Substitutions in a minibinder directed at the thioesterase THEM4

The target is acyl-coenzyme A thioesterase THEM4 from Actinomycetota, and the sequence used may represent one domain of it. The site comprises an exposed strand edge, a hydrophobic patch at the end of a helix, and neighbouring loops, with the C-terminal tail nearby.

Target sequence: MKVAADGTIPEHHPNCLGCGSQNPAGMGLRLRVDGDLLRGTITFDRRHEGAPGIVHGGAVATVLDDSLGSLLIVLGTPAVTANLNVSFRAPALLERPMQIEAWAVGRDGRKLHLHGRLLDNETVIAEAQALFLIVDVTHFESGGHALLPGWEDWSPASDPSPDA

Starting minibinder, 74 residues: GKSGYDPIGILRDKDGNIRVLQLVFKDGIVYSVIYDTDGNQLKKFASPSPEEAVRKLIKIFPNDADKVREIVLQ

Predicted complex (target, then binder):
């Protein structure tokens, strides 16, 4: 999948929990490159409820993880979540348009450090710090399915050592 | 970079193309690598100081000069 010229990020695949357009449980996350980060809007509904009127913490974590995974489309490298740390700062309310932001922090070999946050207007609802591990794209065949169209050409980004 | 990892940032060049910048700091030298969104390395160069790296990178990313300074000098 490729970033559009206007910065729009395509869905990871049709059945993705965070962004998949064909997943009945999908959260419909849509993101674009906006300056130095990914930005998008998400509104949660009753399917995402935890306590009455409040978004389940797992749904918040799902959209944060999916937004960090969307950075991989911009970075041009396949990777998987190895660690996701989410700090919940305020309750996420159903039926409120909220903003999601994600950005790359840095790389250490195969390790990618990616951060994100969920906002309700100016209020930080949740923050994420994650470790992603760069993998060969064939990792995604571990489920017994062929790679999706357009995934075959992903390769791990080269390490820019002084000798390279 | 003061962290244990190489800084990465997303920038736009003068033509509006989205680029990924990675910096490596080693022995006082700043190595700059610029990628497209397919992971292809487009350009790589070394600078003897962070200030020289900033000057070179601003020529490539003239509309993102503040972001270049943030990535290089932090």
């Amino acid at each position: 999948m490729k970033v559009a010229a206007d910065g729009t990020i395509p869905e990871h695949h049709p059945n993705c929990l965070g962004c998949g357009s064909q997943n009945p449980a999908g959260m419909g996350l849509r993101l674009r490159v906006d300056g130095d980060l990914l930005r998008g809007t998400i509104t949660f509904d009753r399917r995402h409820e935890g306590a009455p009127g409040i978004v389940h913490g797992g749904a918040v974590a799902t959209v944060l993880d999916d937004s960090l995974g969307s950075l991989l489309i911009v970075l041009g490298t396949p990777a998987v979540t190895a660690n996701l740390n989410v700090s919940f700062r305020a309750p996420a309310l159903l039926e409120r348009p909220m903003q999601i932001e994600a950005w790359a922090v840095g790389r250490d070999g195969r390790k990618l450090h990616l951060h994100g946050r969920l906002l309700d207007n100016e209020t930080v609802i949740a923050e994420a710090q994650a470790l992603f591990l760069i993998v060969d794209v064939t990792h995604f065949e571990s489920g017994g399915h062929a790679l999706l169209p357009g995934w075959e050409d992903w390769s791990p980004a080269s390490d820019p050592s002084p000798d390279a | 970079g003061k962290s244990g990892y190489d800084p990465i940032g997303i920038l736009r060049d003068k033509d509006g193309n989205i680029r990924v910048l990675q910096l490596v700091f080693k022995d006082g030298i700043v190595y700059s690598v610029i990628y497209d969104t397919d992971g292809n390395q487009l350009k790589k160069f070394a600078s003897p100081s962070p200030e020289e790296a900033v000057r070179k990178l601003i020529k490539i990313f003239p509309n993102d000069a503040d972001k270049v300074r943030e990535i290089v000098l932090q």

All structures and effects described here come from computation, and none has been measured experimentally. Each mutant is compared with its parent, the best design up to that point.

Initially, the binder's first strand pairs with the target through backbone hydrogen bonds, from binder D6 to target R107 and from binder I8 to target V105. Binder I10 and V20 lie against the target helix, while the second and third strands meet the tail around target P160 and P162.

1. Under I10V and D38E, predicted affinity moves downward. In the parent, first-strand I10 rests on target D36 and V74, and loop residue D38 forms a salt bridge with target K2. The mutant cannot be placed reliably. Valine may fill the space less well, or the longer glutamate may misalign the charge pair.

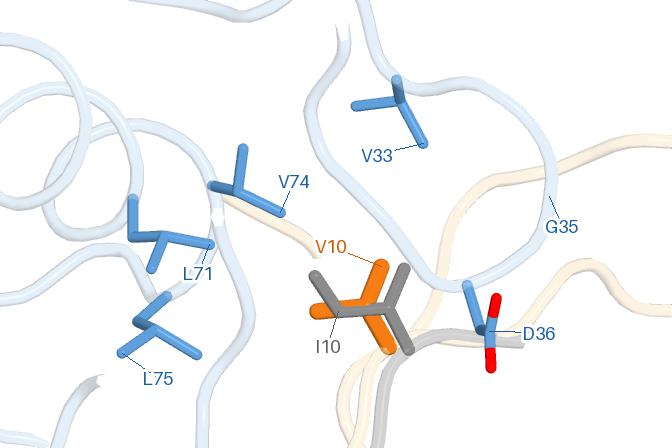
I10V is shown near target D36, V74 and L75, with the old side chain gray, the new one orange and target residues blue. Only one of the repeated predictions is pictured each time, with dashes for its possible hydrogen bonds; a bond that most other predictions lack is treated as absent in the text.

2. As a result of P7N, computed affinity decreases sharply. Binder P7 only grazes target V105 and G106, and the mutant has no dependable binding mode. Because this proline sits between the strand-pairing residues, its value probably lies in constraining the backbone.

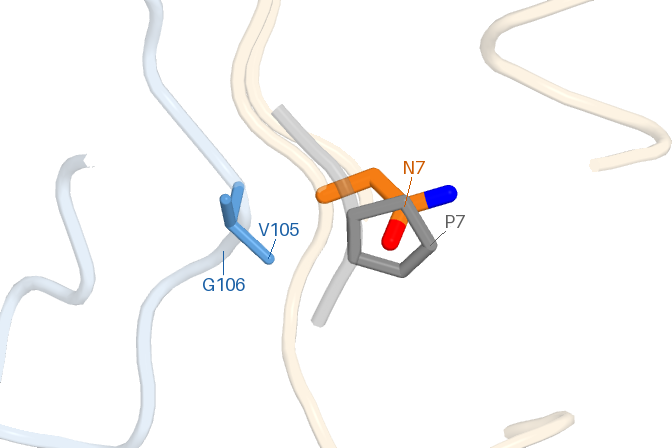
P7N is shown beside target V105 and G106.

3. The expected effect of D6E and I8V on affinity is strongly detrimental. Both binder positions pair with the target backbone in the parent, and I8 also nestles against target A104, G106 and R107. The mutant's placement is uncertain. Although both substitutions are conservative, changed side-chain size at either position could disturb a closely fitted strand.

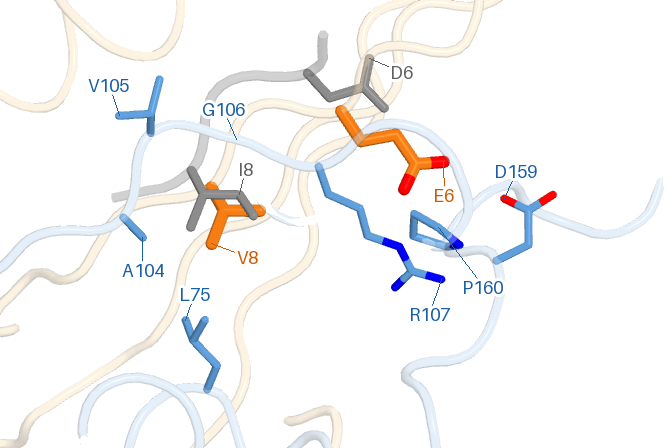
I8V and D6E are shown with target A104 to R107 and D159.

4. With V24R, the modelled association seems to improve greatly. On the second strand, V24 makes a nonpolar contact with target P160, whereas R24 forms a salt bridge with target D159 and a hydrogen bond to the P160 backbone. Binder Q22 and Y31 gain hydrogen bonds to the tail, while K44 loses its own. A long, positive side chain appears to suit this acidic segment. The mutant becomes the parent.

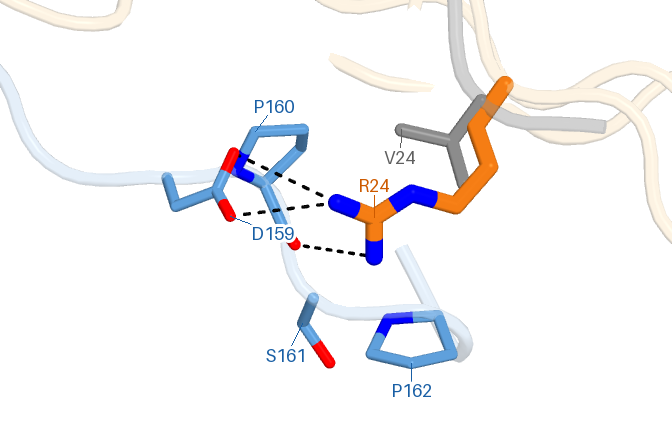
V24R is shown against target D159 to P162.

5. The Y5N, R24Y, D38N variant shows reduced predicted binding. In the binder's N-terminal loop, N5 bonds to the target R107 backbone but gives up tyrosine's packing against target V105 and H113. Binder Y24 lies along target P160 to P162 and keeps the backbone hydrogen bond. Neither Y24 nor N38 is charged, so the salt bridges to target D159 and K2 disappear. Any of these losses could contribute.

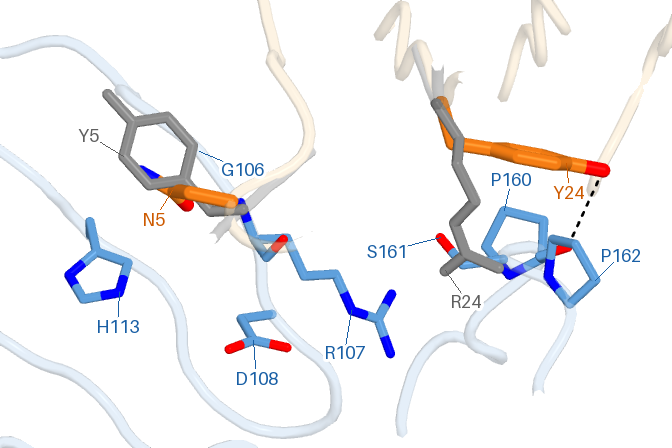
R24Y and Y5N are shown with target G106, R107, H113 and P160 to P162.

6. Under Q22N and R24L, computed affinity moves downward. On the second strand, the shorter N22 still touches target P160 but no longer bonds to D159. Binder L24 trades arginine's polar interactions for packing against target S161 and P162, which apparently does not compensate for releasing the aspartate.

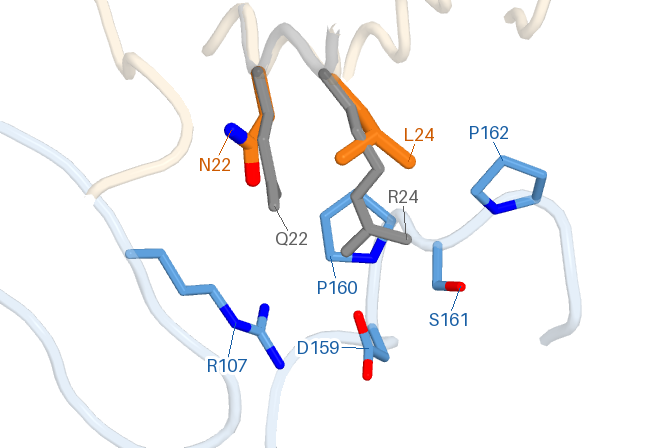
R24L and Q22N are shown with target R107 and D159 to P162.

7. As a result of Q22F and K44T, predicted affinity decreases markedly. Binder F22 leans on target R107 and A157 in place of D159 and P160, and fourth-strand position 44 shifts from target A164 to S161. The backbone bond between binder I8 and target V105 is lost, as is the bond from binder R24 to target P160. The bulky ring may disturb the strand pairing, although it is not tested alone.

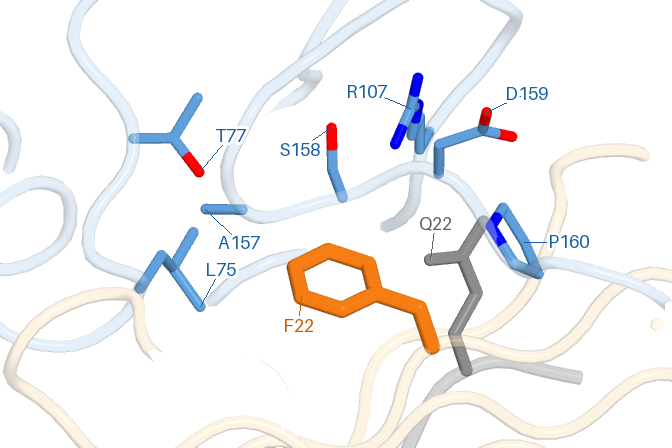
Q22F is shown among target R107, A157, D159 and P160.

8. The expected effect of I18V, Q22N and F45S on affinity is detrimental. Second-strand V18 still reaches target V33, binder N22 again lacks the hydrogen bond to target D159, and fourth-strand position 45 makes no lasting target contact in either form. The missing bond may matter, as may poorer packing within the binder.

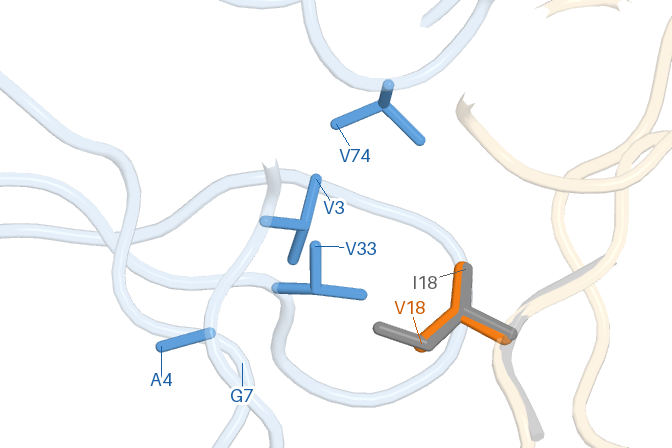
I18V is shown near target V3, V33 and V74.

9. With D64Q, the modelled association seems to hold. Neither side chain at this binder loop position engages the target steadily, which is consistent with its tolerance for losing a charge. Binder K44 leaves target A164 at no evident cost. The parent is retained.

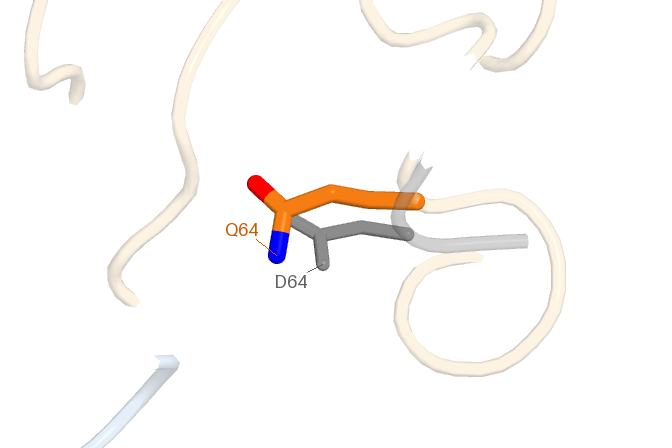
D64Q is shown with no target residue close enough to be drawn.

10. The Y31K, F45Y variant shows improved predicted binding. Third-strand Y31 lies along target P162 to A164 and bonds to the P162 backbone, whereas K31 merely brushes target S161. Binder position 45 still has no stable partner on the target. The contacts do not explain the gain. Both substitutions join V24R in the new parent.

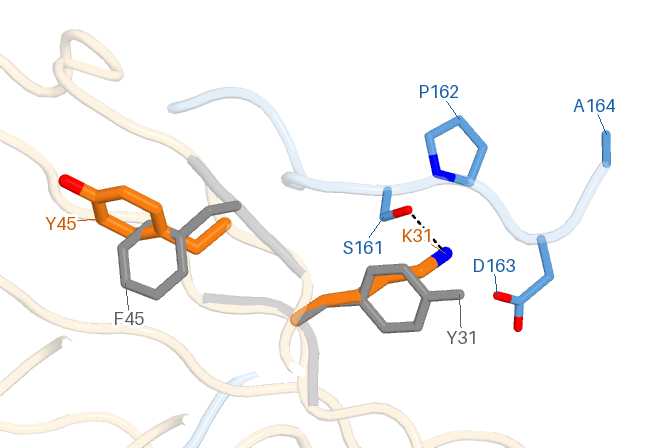
Y31K and F45Y are shown with target S161 to A164.

11. Under R12Q, I18E and K31V, predicted affinity moves steeply downward. In the parent, first-strand R12 skims target A5, D6, G7 and V33, binder I18 rests on target V33, and binder K31 is peripheral. No reliable complex emerges for the mutant. Placing a carboxylate against valine is a plausible penalty, but the substitutions cannot be separated.

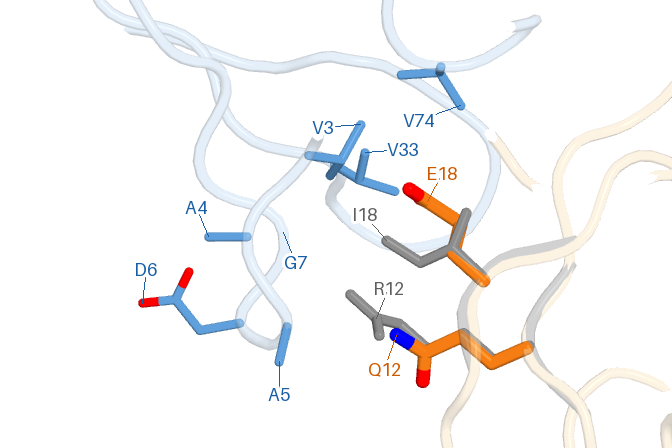
I18E and R12Q are laid onto the earlier design's pose, near target A5, D6 and V33.

12. As a result of R12N and V20L, computed affinity decreases greatly. Second-strand V20 fits against target V74 and L75 in the parent, and the mutant's position is unresolved. Leucine may crowd the helix, or asparagine may lack the reach and charge that arginine offers near target D6.

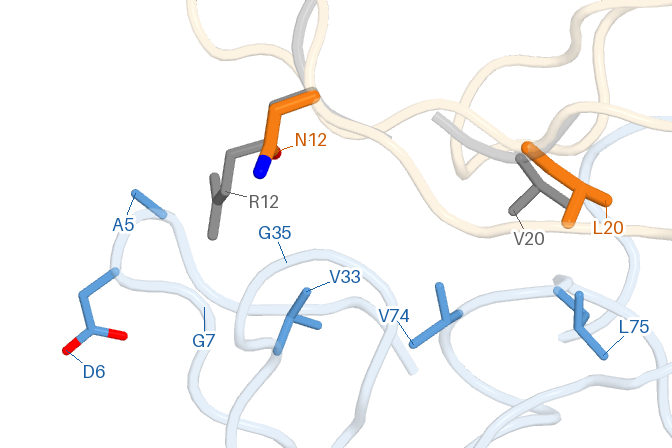
V20L and R12N are shown with target A5, D6, V74 and L75.

13. No appreciable effect on affinity is expected from K31Y. The restored tyrosine touches target A164, replacing lysine's glancing contact with target S161. This suggests that lysine itself contributes little to the gain in mutant 10. The parent keeps K31.

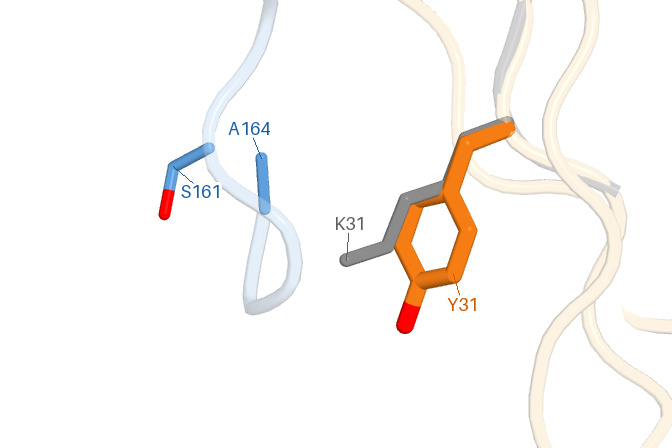
K31Y is shown with target S161 and A164.

14. With Y5E, P7D and K31I, the modelled association seems to deteriorate severely. The binder adopts a different pose. Its E5 lies loosely by target L37, abandoning tyrosine's place on target V105, G106 and H113. Binder D7 bonds to the backbones of target D36 and A104 and touches W103, while binder I31 meets target L75 and A157. Acidic replacements for the ring and the proline may undermine the original strand pairing.

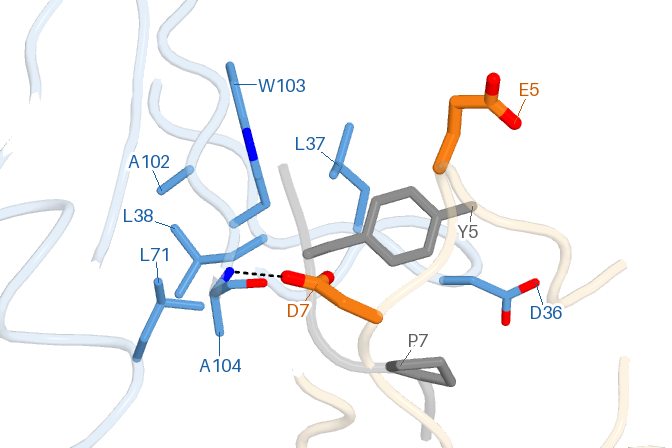
Y5E and P7D are shown with the old binder laid onto the new pose, near target D36, L37, W103 and A104.

15. The Y5A, K31G variant shows greatly reduced predicted binding, and its orientation on the target is uncertain. Alanine is too small to cover target V105, G106 and H113 as binder Y5 does. Binder K31 has little contact to lose, but glycine could destabilize the third strand.

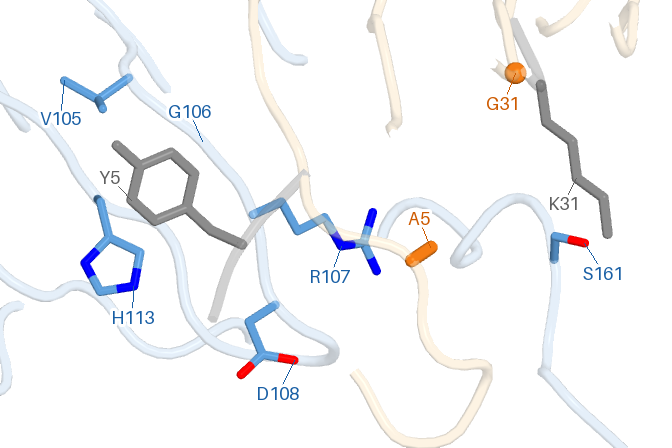
Y5A and K31G are laid onto the earlier design's pose, near target V105, G106, H113 and S161.

16. Under R12E and I18V, computed affinity moves far downward. No trustworthy pose results. The substitutions reverse a charge near target D6 and trim the side chain facing target V33. Since I18V preserves that contact in mutant 8, repulsion from binder E12 is the likelier cause, although the backgrounds differ.

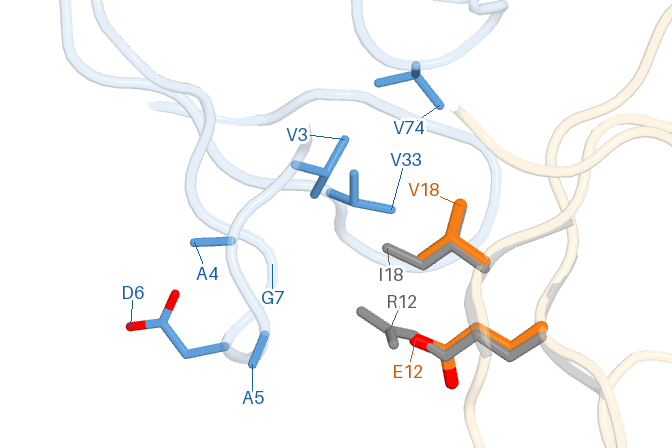
I18V and R12E are shown with target A5, D6, G7 and V33.

17. As a result of Q22S and R24K, predicted affinity decreases sharply. In the parent, Q22 touches target P160 and R24 pairs with target D159, but neither replacement maintains a contact. The backbone bond from binder I8 to target V105 also disappears. Positive charge at position 24 thus appears insufficient, at least beside a short serine.

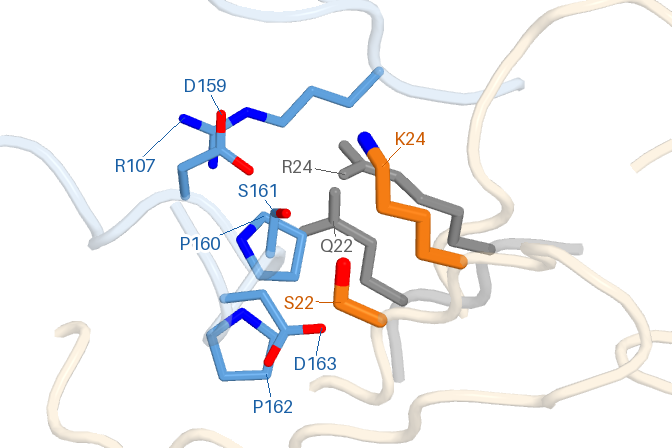
R24K and Q22S are shown with target R107 and D159 to D163.

18. Essentially no effect on affinity is expected from D64Q in the current parent. Unlike D64, binder Q64 lightly touches target G35, and binder R12 gains a hydrogen bond to the target A5 backbone. These additions bring no clear benefit, and the parent is unchanged.

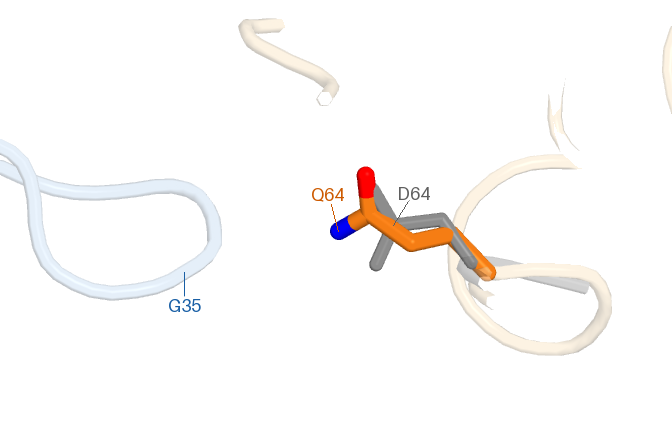
D64Q is shown beside target G35.

19. With Y45F, D64Q and K67F, the modelled association seems to improve. On the binder's second helix, F67 still packs against target D36 but gives up lysine's salt bridge. Binder Q64 brushes target G35 and D36, binder R12 gains bonds to the backbones of target A5 and D6, and position 45 remains out of steady contact. D64Q alone is neutral, so a better fit of the ring is plausible, but Y45F or the combination could be responsible. All three are carried forward.

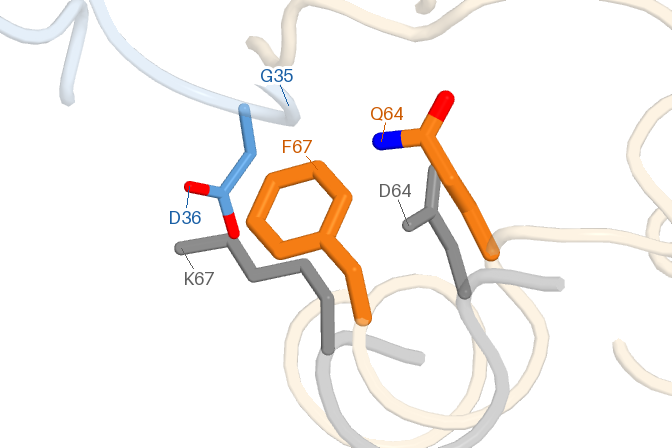
K67F and D64Q are shown with target G35 and D36.

Mutant 19 is the best design overall. It differs from the start by V24R, Y31K, D64Q and K67F, has a confidently modelled interface, and is predicted to bind far better.

Its sequence: GKSGYDPIGILRDKDGNIRVLQLRFKDGIVKSVIYDTDGNQLKKFASPSPEEAVRKLIKIFPNQADFVREIVLQ

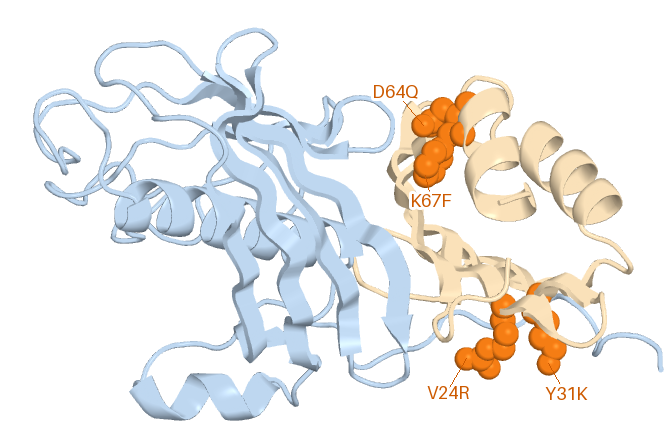
The whole final complex is shown with the target pale blue, the binder pale orange and side chains that differ from the start as orange spheres.

The predictions favor a binder whose D6 and I8 pair with the backbone of target R107 and V105, with proline between them and aromatic Y5 covering target V105, G106 and H113. Branched hydrophobic residues at binder I10, I18 and V20 meet target V33, V74 and L75. Binder R12 and D38 supply polar contacts to the target's N-terminal loop. Most of these preferences are inferred from combined substitutions.

Arginine at binder position 24, alongside Q22, gives the clearest predicted gain. Its contacts with the target tail are not among those of the final model, however, so that explanation remains tentative. Binder position 67 accommodates phenylalanine against target D36, position 31 accepts lysine or tyrosine, and position 64 accepts aspartate or glutamine. The predictions disfavor asparagine in place of binder P7, along with combinations that remove the Y5 ring, replace R12, Q22 or R24, or resize or charge the aliphatic residues at positions 8, 10, 18 and 20.